# Minibinder design against very short patch repair endonuclease

The starting design is a 69-residue minibinder that lays its second and third helices against very short patch repair endonuclease, or possibly a single domain of it. Structures and effects on binding are all computed, and none is measured.

Target: MDNLTPEQRRKNMQAIKSTGTKDEVRLAKALWNLGYRYRKNNKKIFGKPDLTFANYKIAIFIDSEFFHGKNWEAQQLRIKSNREYWIPKIERNMKRDAEVNEYLVSKNWKVLRFWSKEIQKELESCIEKIKEEIEISK

Starting design: QPPTVEELREAMERASTVAERQKIALEIYRLIKERSPEAKREALGIYQRFMMGDPDALEDLLELLRRIE

The predicted pose of the binder on its target:
């Protein structure tokens, strides 16, 4: 039996909770159960959207707040260790996100981005935005 | 012939769909980057807020464009 320390157990939980994968699964399952069909993690589309509805040209991204720089000016000041690694990495992610948004919108995609915590706390509102956009696109 | 700030404001007021608003935001964002490399970082932050659904972000983006004209 693996005897994790409390610290190791907390780190493992933080790693699980910090990924967008769990939030992606929650949103994907909810949409599937409502009868919607989509492609997950479509690597053929620039930016690799977490979900795509190709028939409606809707691309969906779920972004963790830390890795995508929510409230970046304030968040940058809160990073106390390993700043030389994290700050450039997060800034690259933000620039890439903007490049992906520019490209997809220029190709007539509708881009719906959600923070991970929106999916966790307001899933029904996120789903309603997606449903509304699908209805408009029909 | 890029649209004026006034024309973009009128387009913003008429826009009713995600698609329309995203096209307007893209136009403003591109204009800011073309006209003011110094404003790129600020524009990036506002554009992120817009794409994440912040209702004030599109107006903020237009105001940044107005300031750099």
């Amino acid at each position: 039996m693996d005897n994790l320390t409390p610290e190791q157990r907390r780190k493992n939980m933080q790693a699980i909770k910090s990924t967008g994968t769990k939030d992606e699964v929650r949103l994907a399952k909810a949409l599937w159960n409502l009868g919607y069909r989509y492609r997950k993690n479509n690597k053929k589309i620039f930016g690799k959207p977490d979900l795509t509805f190709a028939n409606y040209k809707i691309a969906i991204f779920i972004d963790s707040e830390f890795f995508h720089g929510k409230n970046w000016e304030a968040q940058q000041l809160r990073i106390k260790s390993n700043r030389e690694y994290w700050i450039p990495k997060i800034e690259r992610n933000m620039k890439r996100d903007a490049e992906v948004n520019e490209y997809l919108v220029s190709k007539n995609w509708k881009v719906l981005r959600f923070w991970s915590k929106e999916i966790q706390k307001e899933l029904e509102s996120c789903i309603e935005k997606i449903k509304e956009e699908i209805e408009i696109s029909k | 012939q890029p649209p004026t700030v006034e024309e973009l404001r009128e387009a913003m007021e008429r826009a009713s769909t995600v698609a329309e608003r995203q096209k307007i935001a893209l136009e403003i964002y591109r204009l800011i980057k073309e006209r003011s490399p110094e404003a790129k970082r600020e524009a990036l932050g506002i554009y992120q807020r817009f794409m994440m659904g912040d209702p004030d972000a599109l107006e903020d983006l237009l105001e940044l464009l107005r300031r750099i004209e």

The site is a target helix running through M94 to S106, together with nearby strand residues D63 and K110 to W115. Binder helix 2 stretches from target E133, past V111 and V105, to E102. Helix 3 covers target M94 to N101 and reaches R113 and W115. Each mutant is made from, and compared with, the working design, meaning the best so far.

Mutant 1. V18L+R41D. Binder V18, early in helix 2, touches target E133, while R41 in helix 3 has no steady partner. Predicted binding is stronger, and both mutations enter the working design. L18 keeps E133 and also reaches target L112. D41 makes no lasting contact, so the added hydrophobic contact is the likelier cause, though a charge effect cannot be excluded.

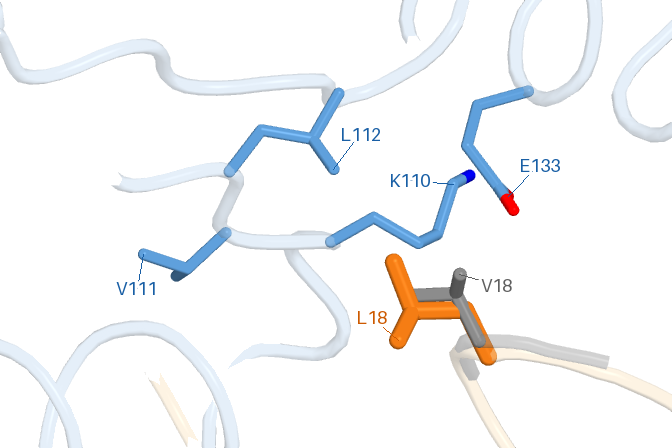
V18L beside target L112 and E133, with the old side chain gray, the new one orange and target residues blue. Only one of the repeated predictions is pictured each time, with dashes for its possible hydrogen bonds; the text goes by what most predictions agree on, which may be fewer bonds.

Mutant 2. Q48E+M52W. In helix 3, Q48 hydrogen-bonds to the target's H68 backbone and touches W115, and M52 lies along target R113 to W115. Predicted binding is much weaker. E48 gains a hydrogen bond to target N101 but sits close to D97, which probably repels it. W52 keeps the strand contacts and adds target D63, while binder Y29 loses its contacts.

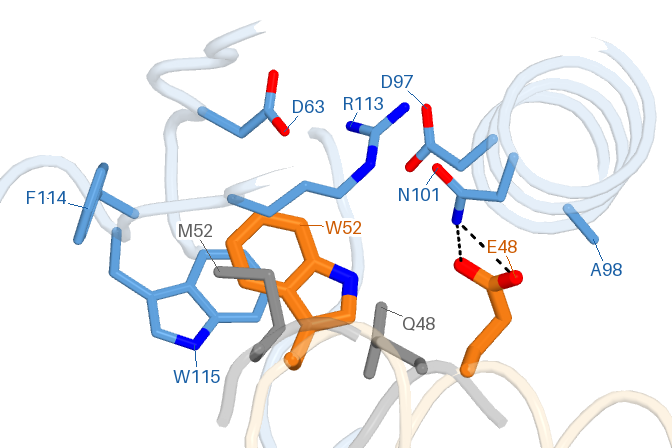
Q48E+M52W among target D63, D97, N101, R113 and W115.

Mutant 3. L26R+K33A. In helix 2, L26 rests against target E102, V105 and S106, and K33 forms a salt bridge with E102. The result is far weaker predicted binding, with no reliable placement of the binder. Putting a charge beside V105 and removing the salt bridge could each be responsible.

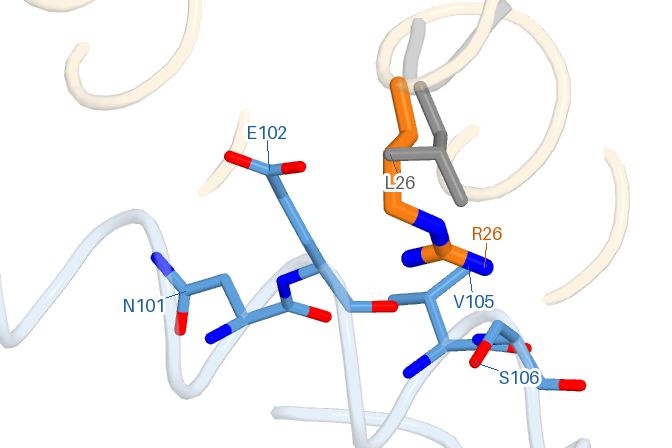
L26R, superimposed on the working design's pose, near target E102, V105 and S106.

Mutant 4. K23D+M52Y. Binder K23 touches target V105 and hydrogen-bonds to N108, and M52 covers target R113 to W115. Predicted binding weakens sharply. The short D23 loses N108 and only grazes V105. Y52 keeps its neighbours and adds a hydrogen bond to target D63, so the contacts point more to position 23, although the ring's bulk may also cost something.

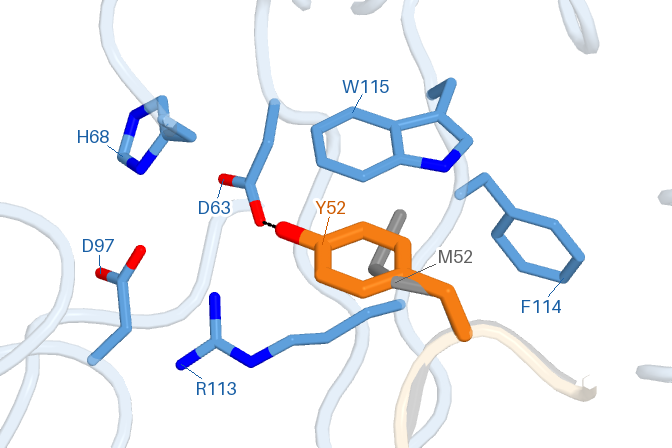
M52Y with target D63, R113, F114 and W115.

Mutant 5. L18K+L26M+Y47F. L18 touches target L112 and E133, L26 meets E102, V105 and S106, and Y47 in helix 3 lies against A98 and N101. This combination is predicted to bind much more weakly. K18 and M26 keep the same partners, and F47 loses only A98. The contacts do little to explain so large a drop.

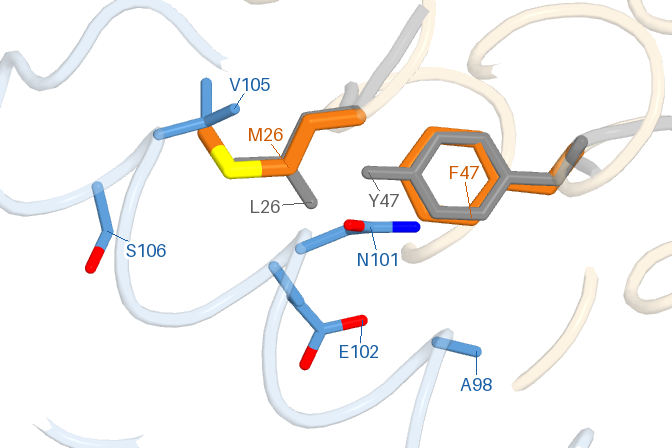
L26M+Y47F along target A98, N101, E102, V105 and S106.

Mutant 6. L18H+M51L. L18 sits by target L112 and E133, and M51 in helix 3 spans N101 and V111. Predicted binding is far weaker. H18 adds a hydrogen bond to the target's V111 backbone, but L51 no longer reaches V111, and nearby helix 3 contacts rearrange. Branched leucine may lack the reach of methionine.

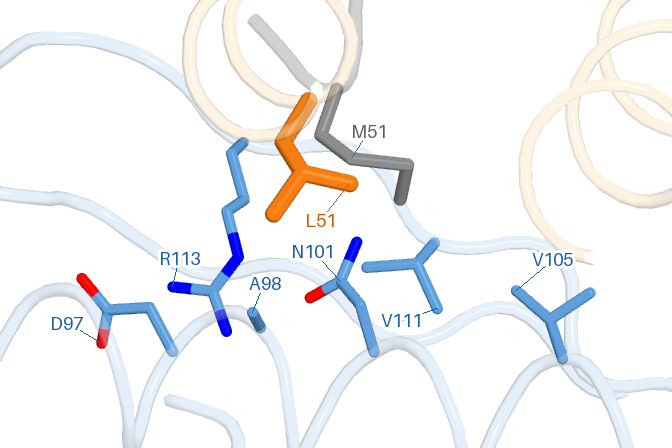
M51L near target N101, V105 and V111.

Mutant 7. L18T+R30N+K33R. L18 contacts target L112 and E133, while R30 and K33 in helix 2 both form salt bridges with E102. A large loss of predicted binding follows. T18 hydrogen-bonds to target E133 but trades L112 for K110. R33 preserves its salt bridge, whereas N30 hardly reaches E102. The lost hydrophobic contact and charge pair are both plausible causes.

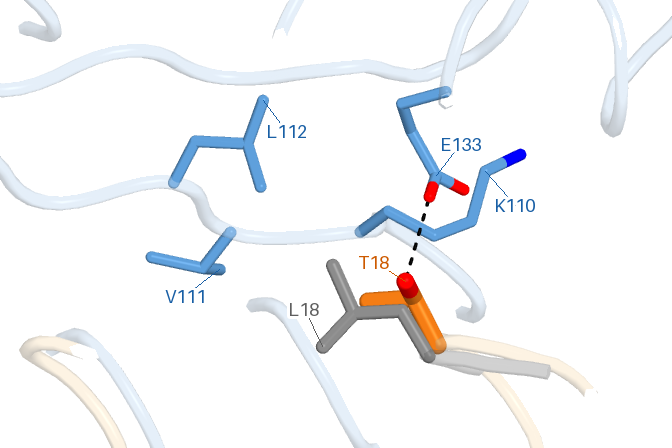
L18T beside target K110, L112 and E133.

Mutant 8. Q22K+Y47H+M51I. Q22 in helix 2 touches target V105 and hydrogen-bonds to the V111 backbone. Y47 and M51 share target N101 and touch A98 and V111 respectively. Predicted binding is much weaker, and the model finds no convincing arrangement. Altering several central residues together may remove the fit, but their effects cannot be separated.

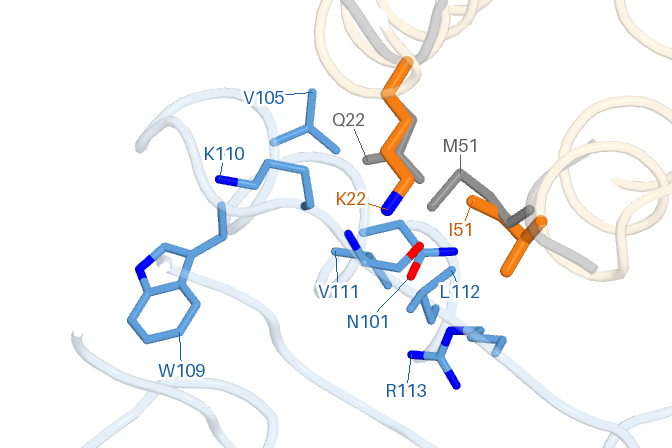
Q22K+M51I, overlaid on the working design's pose, around target N101, V105 and V111.

Mutant 9. A19G+L44M+Y47F. A19 in helix 2 touches target K110, L44 in helix 3 meets M94 and K95, and Y47 meets A98 and N101. Predicted binding strengthens, and this becomes the working design. G19 only brushes K110, F47 keeps N101, and M44 lies against K95 and A98. Binder Q48 exchanges its hydrogen bond to target H68 for one to N101, and binder T17 gains target I136. Helix 3 may be seated better, though no single mutation can be credited.

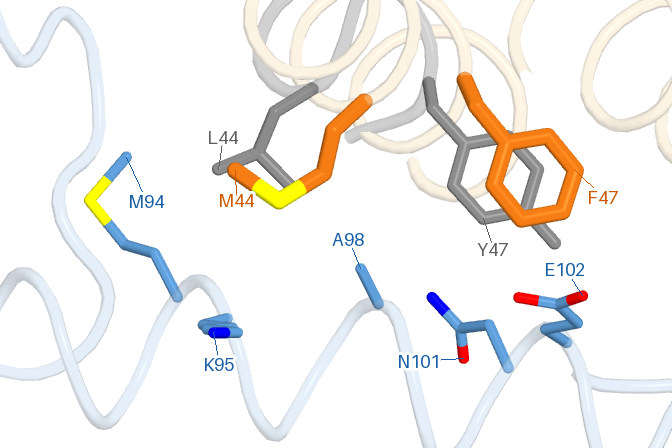
L44M+Y47F against target K95, A98 and N101.

Mutant 10. Q48N+M52N. Q48 now touches target D97 and A98 and hydrogen-bonds to N101, while M52 lies along R113 to W115. Predicted binding is stronger, and both mutations are carried forward. N48 keeps the N101 bond and adds hydrogen bonds to the target backbone at M94 and A98. N52 hydrogen-bonds to target D63 while still touching R113 and W115. Short, neutral amides appear to suit this polar, partly acidic patch.

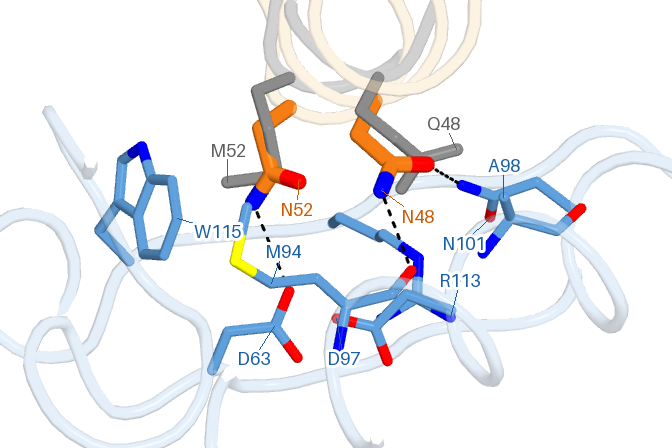
Q48N+M52N with target D63, M94, A98, N101, R113 and W115.

Mutant 11. L26E+R30Y+N52H. L26 touches target E102, V105 and S106, R30 pairs with E102, and N52 hydrogen-bonds to D63. Predicted binding is weaker. H52 reproduces the asparagine's contacts, but Y30 gives up the salt bridge and E26 brings a negative charge close to E102. Poorer charge matching there is the likely reason.

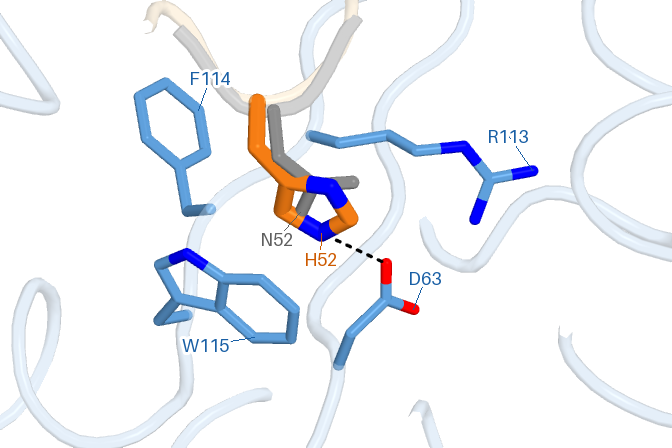
N52H near target D63, R113 and W115.

Mutant 12. R30Y+M51Q. R30 forms a salt bridge with target E102, and M51 contacts N101, V105 and V111. Predicted binding comes out far weaker. Y30 touches E102 without a charge to offer. Q51 gains a backbone-to-backbone hydrogen bond with target R113 but loses both valines, which probably favor a nonpolar neighbour.

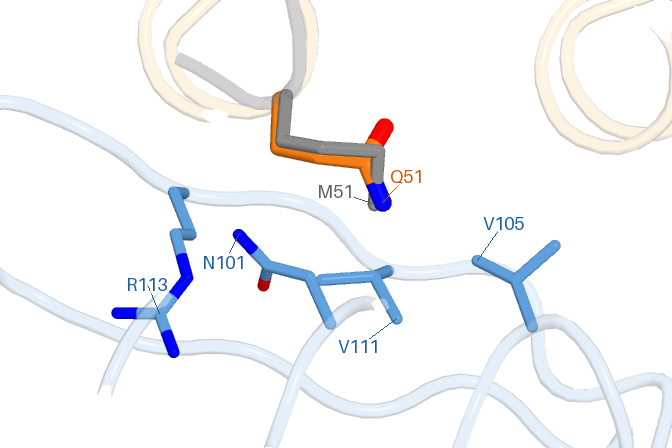
M51Q among target N101, V105, V111 and R113.

Mutant 13. L18M+N52H. L18 lies against target L112 and E133, and N52 bonds to D63 beside R113 and W115. Predicted binding is essentially unchanged, and the working design stays. M18 retains its partners and adds target K110, while H52 keeps the D63 bond. Each seems to preserve the chemistry needed, though opposing effects could cancel.

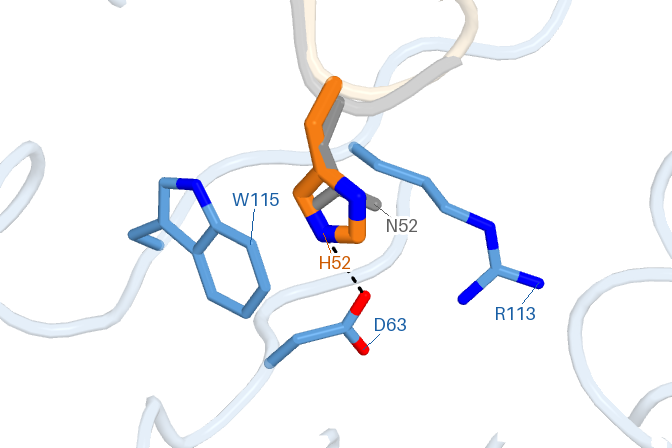
N52H with target D63, R113 and W115.

Mutant 14. L26M+K33H+F47Q. L26 meets target E102, V105 and S106, K33 pairs with E102, and F47 rests on N101 and E102. Predicted binding is much weaker. The binder shifts: M26 loses S106, H33 has no steady partner, and Q47 touches only A98. Losing both the charge and the ring near E102 may loosen the hold on the target helix.

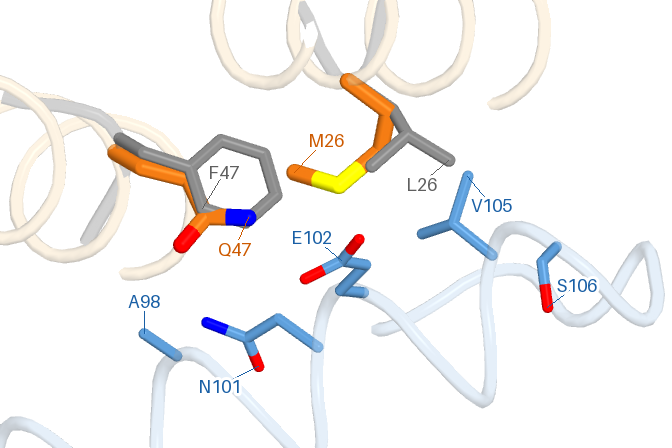
L26M+F47Q beside target A98, N101, E102, V105 and S106.

Mutant 15. Q22D+R30Q+F47M. Q22 touches target V105 and V111 and bonds to the latter's backbone, R30 pairs with E102, and F47 contacts N101 and E102. Predicted binding falls steeply, and no trustworthy pose emerges. Aspartate may be too short to replace Q22, and glutamine at 30 cannot form a salt bridge.

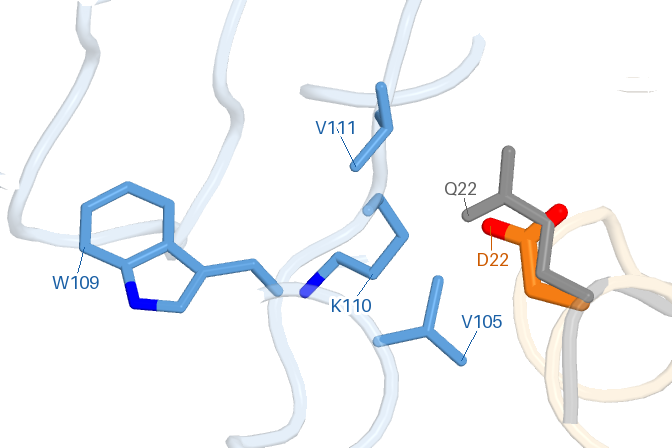
Q22D, placed on the working design's pose, near target V105 and V111.

Mutant 16. L26Q+M51Q. L26 and M51 flank target V105, with L26 also touching E102 and S106, and M51 touching N101 and V111. The mutant is predicted to bind far more weakly, and its position is uncertain. Making both residues polar probably removes the hydrophobic cover over V105.

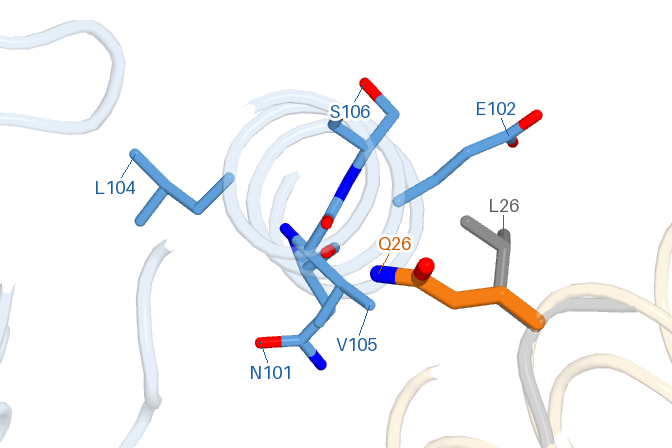
L26Q, superimposed on the working design's pose, by target E102, V105 and S106.

Mutant 17. L26P+K33Q+N48I. L26 contacts target E102, V105 and S106, K33 pairs with E102, and N48 hydrogen-bonds to M94, A98 and N101. Predicted binding is greatly weakened. P26 only skims E102, and Q33 finds no steady partner. I48 touches target M94 and W115 but loses the hydrogen bonds. Proline may also distort helix 2.

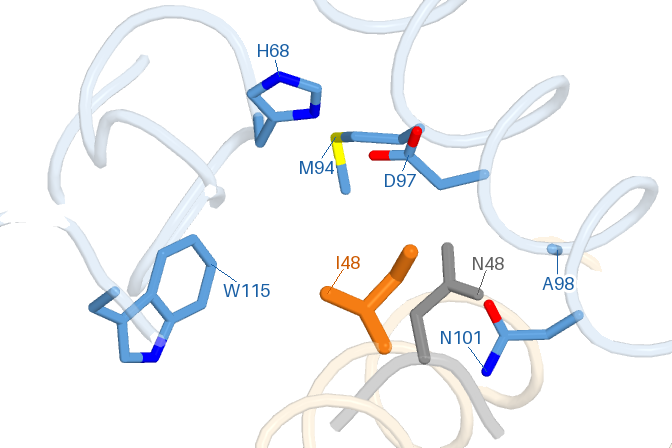
N48I among target M94, A98, N101 and W115.

Mutant 18. L18I+M44G+M51W. L18 touches target L112 and E133, M44 covers M94, K95 and A98, and M51 meets N101, V105 and V111. Much weaker binding is predicted. I18 loses L112, and G44 makes no lasting contact. W51 keeps its partners, but binder N48 and N52 lose their bonds to target N101 and D63, perhaps because the large ring crowds them.

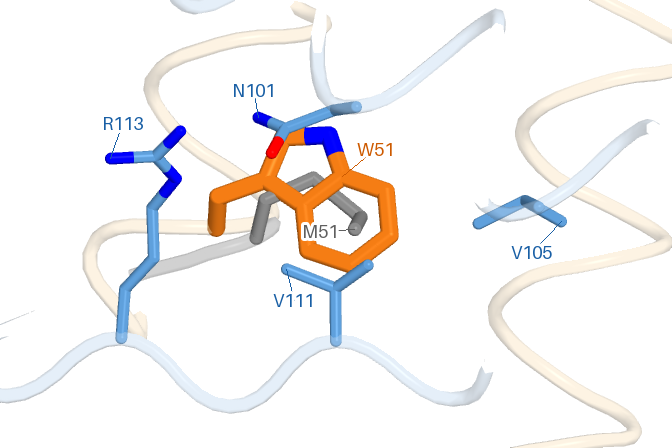
M51W against target N101, V105 and V111.

Mutant 19. Q22E+Y29H. Q22 contacts target V105 and V111 and bonds to the V111 backbone, while Y29 in helix 2 only grazes A98 and E102. Predicted binding is far weaker. E22 keeps the backbone bond, and H29 hydrogen-bonds to target E102. However, the binder shifts and its R30 loses the E102 salt bridge, which the new bond apparently does not offset.

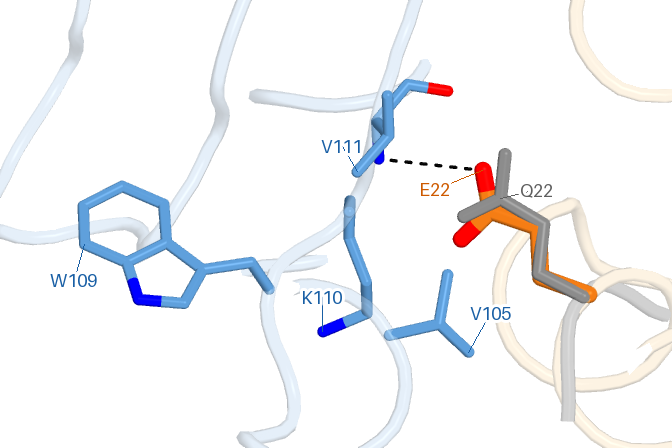
Q22E beside target V105 and V111.

The best design overall is mutant 10, which carries V18L+A19G+R41D+L44M+Y47F+Q48N+M52N. Its interface is modelled with confidence, and its predicted binding is much stronger than that of the starting design.

Final design: QPPTVEELREAMERASTLGERQKIALEIYRLIKERSPEAKDEAMGIFNRFMNGDPDALEDLLELLRRIE

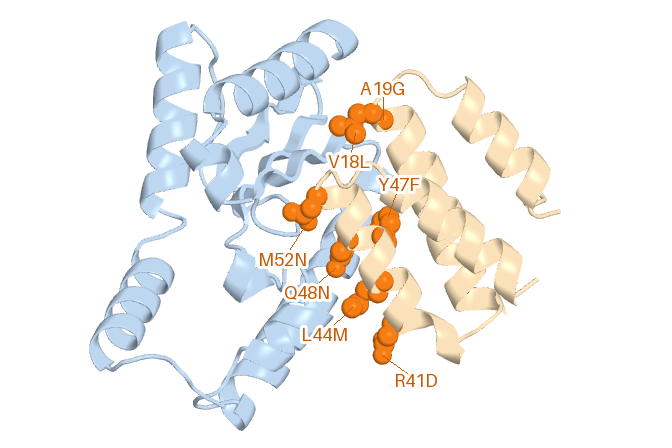
The final complex, with the target pale blue, the binder pale orange and side chains that differ from the start as orange spheres.

The predictions favor a hydrophobic centre surrounded by matched polar groups, though every mutant combines mutations, so individual preferences are inferred. At the centre, binder L26 and M51 cover target V105, and Q22 hydrogen-bonds to the V111 backbone. Every mutant that alters one of these has weaker predicted binding. Position 18 suits leucine or methionine, nonpolar side chains that reach target L112. M44 and F47 lie along the target helix, and K23 bonds to target N108.

Target E102 favors positive partners at binder positions 30 and 33. Position 48 suits a short, neutral amide that bonds to the target helix, and position 52 suits asparagine or histidine facing target D63. The predictions argue against acidic residues near target D97 or E102, polar replacements at binder 26 or 51, and proline within helix 2. Large rings at 51 or 52 and the loss of the side chain at 44 also appear only in mutants predicted to bind much more weakly.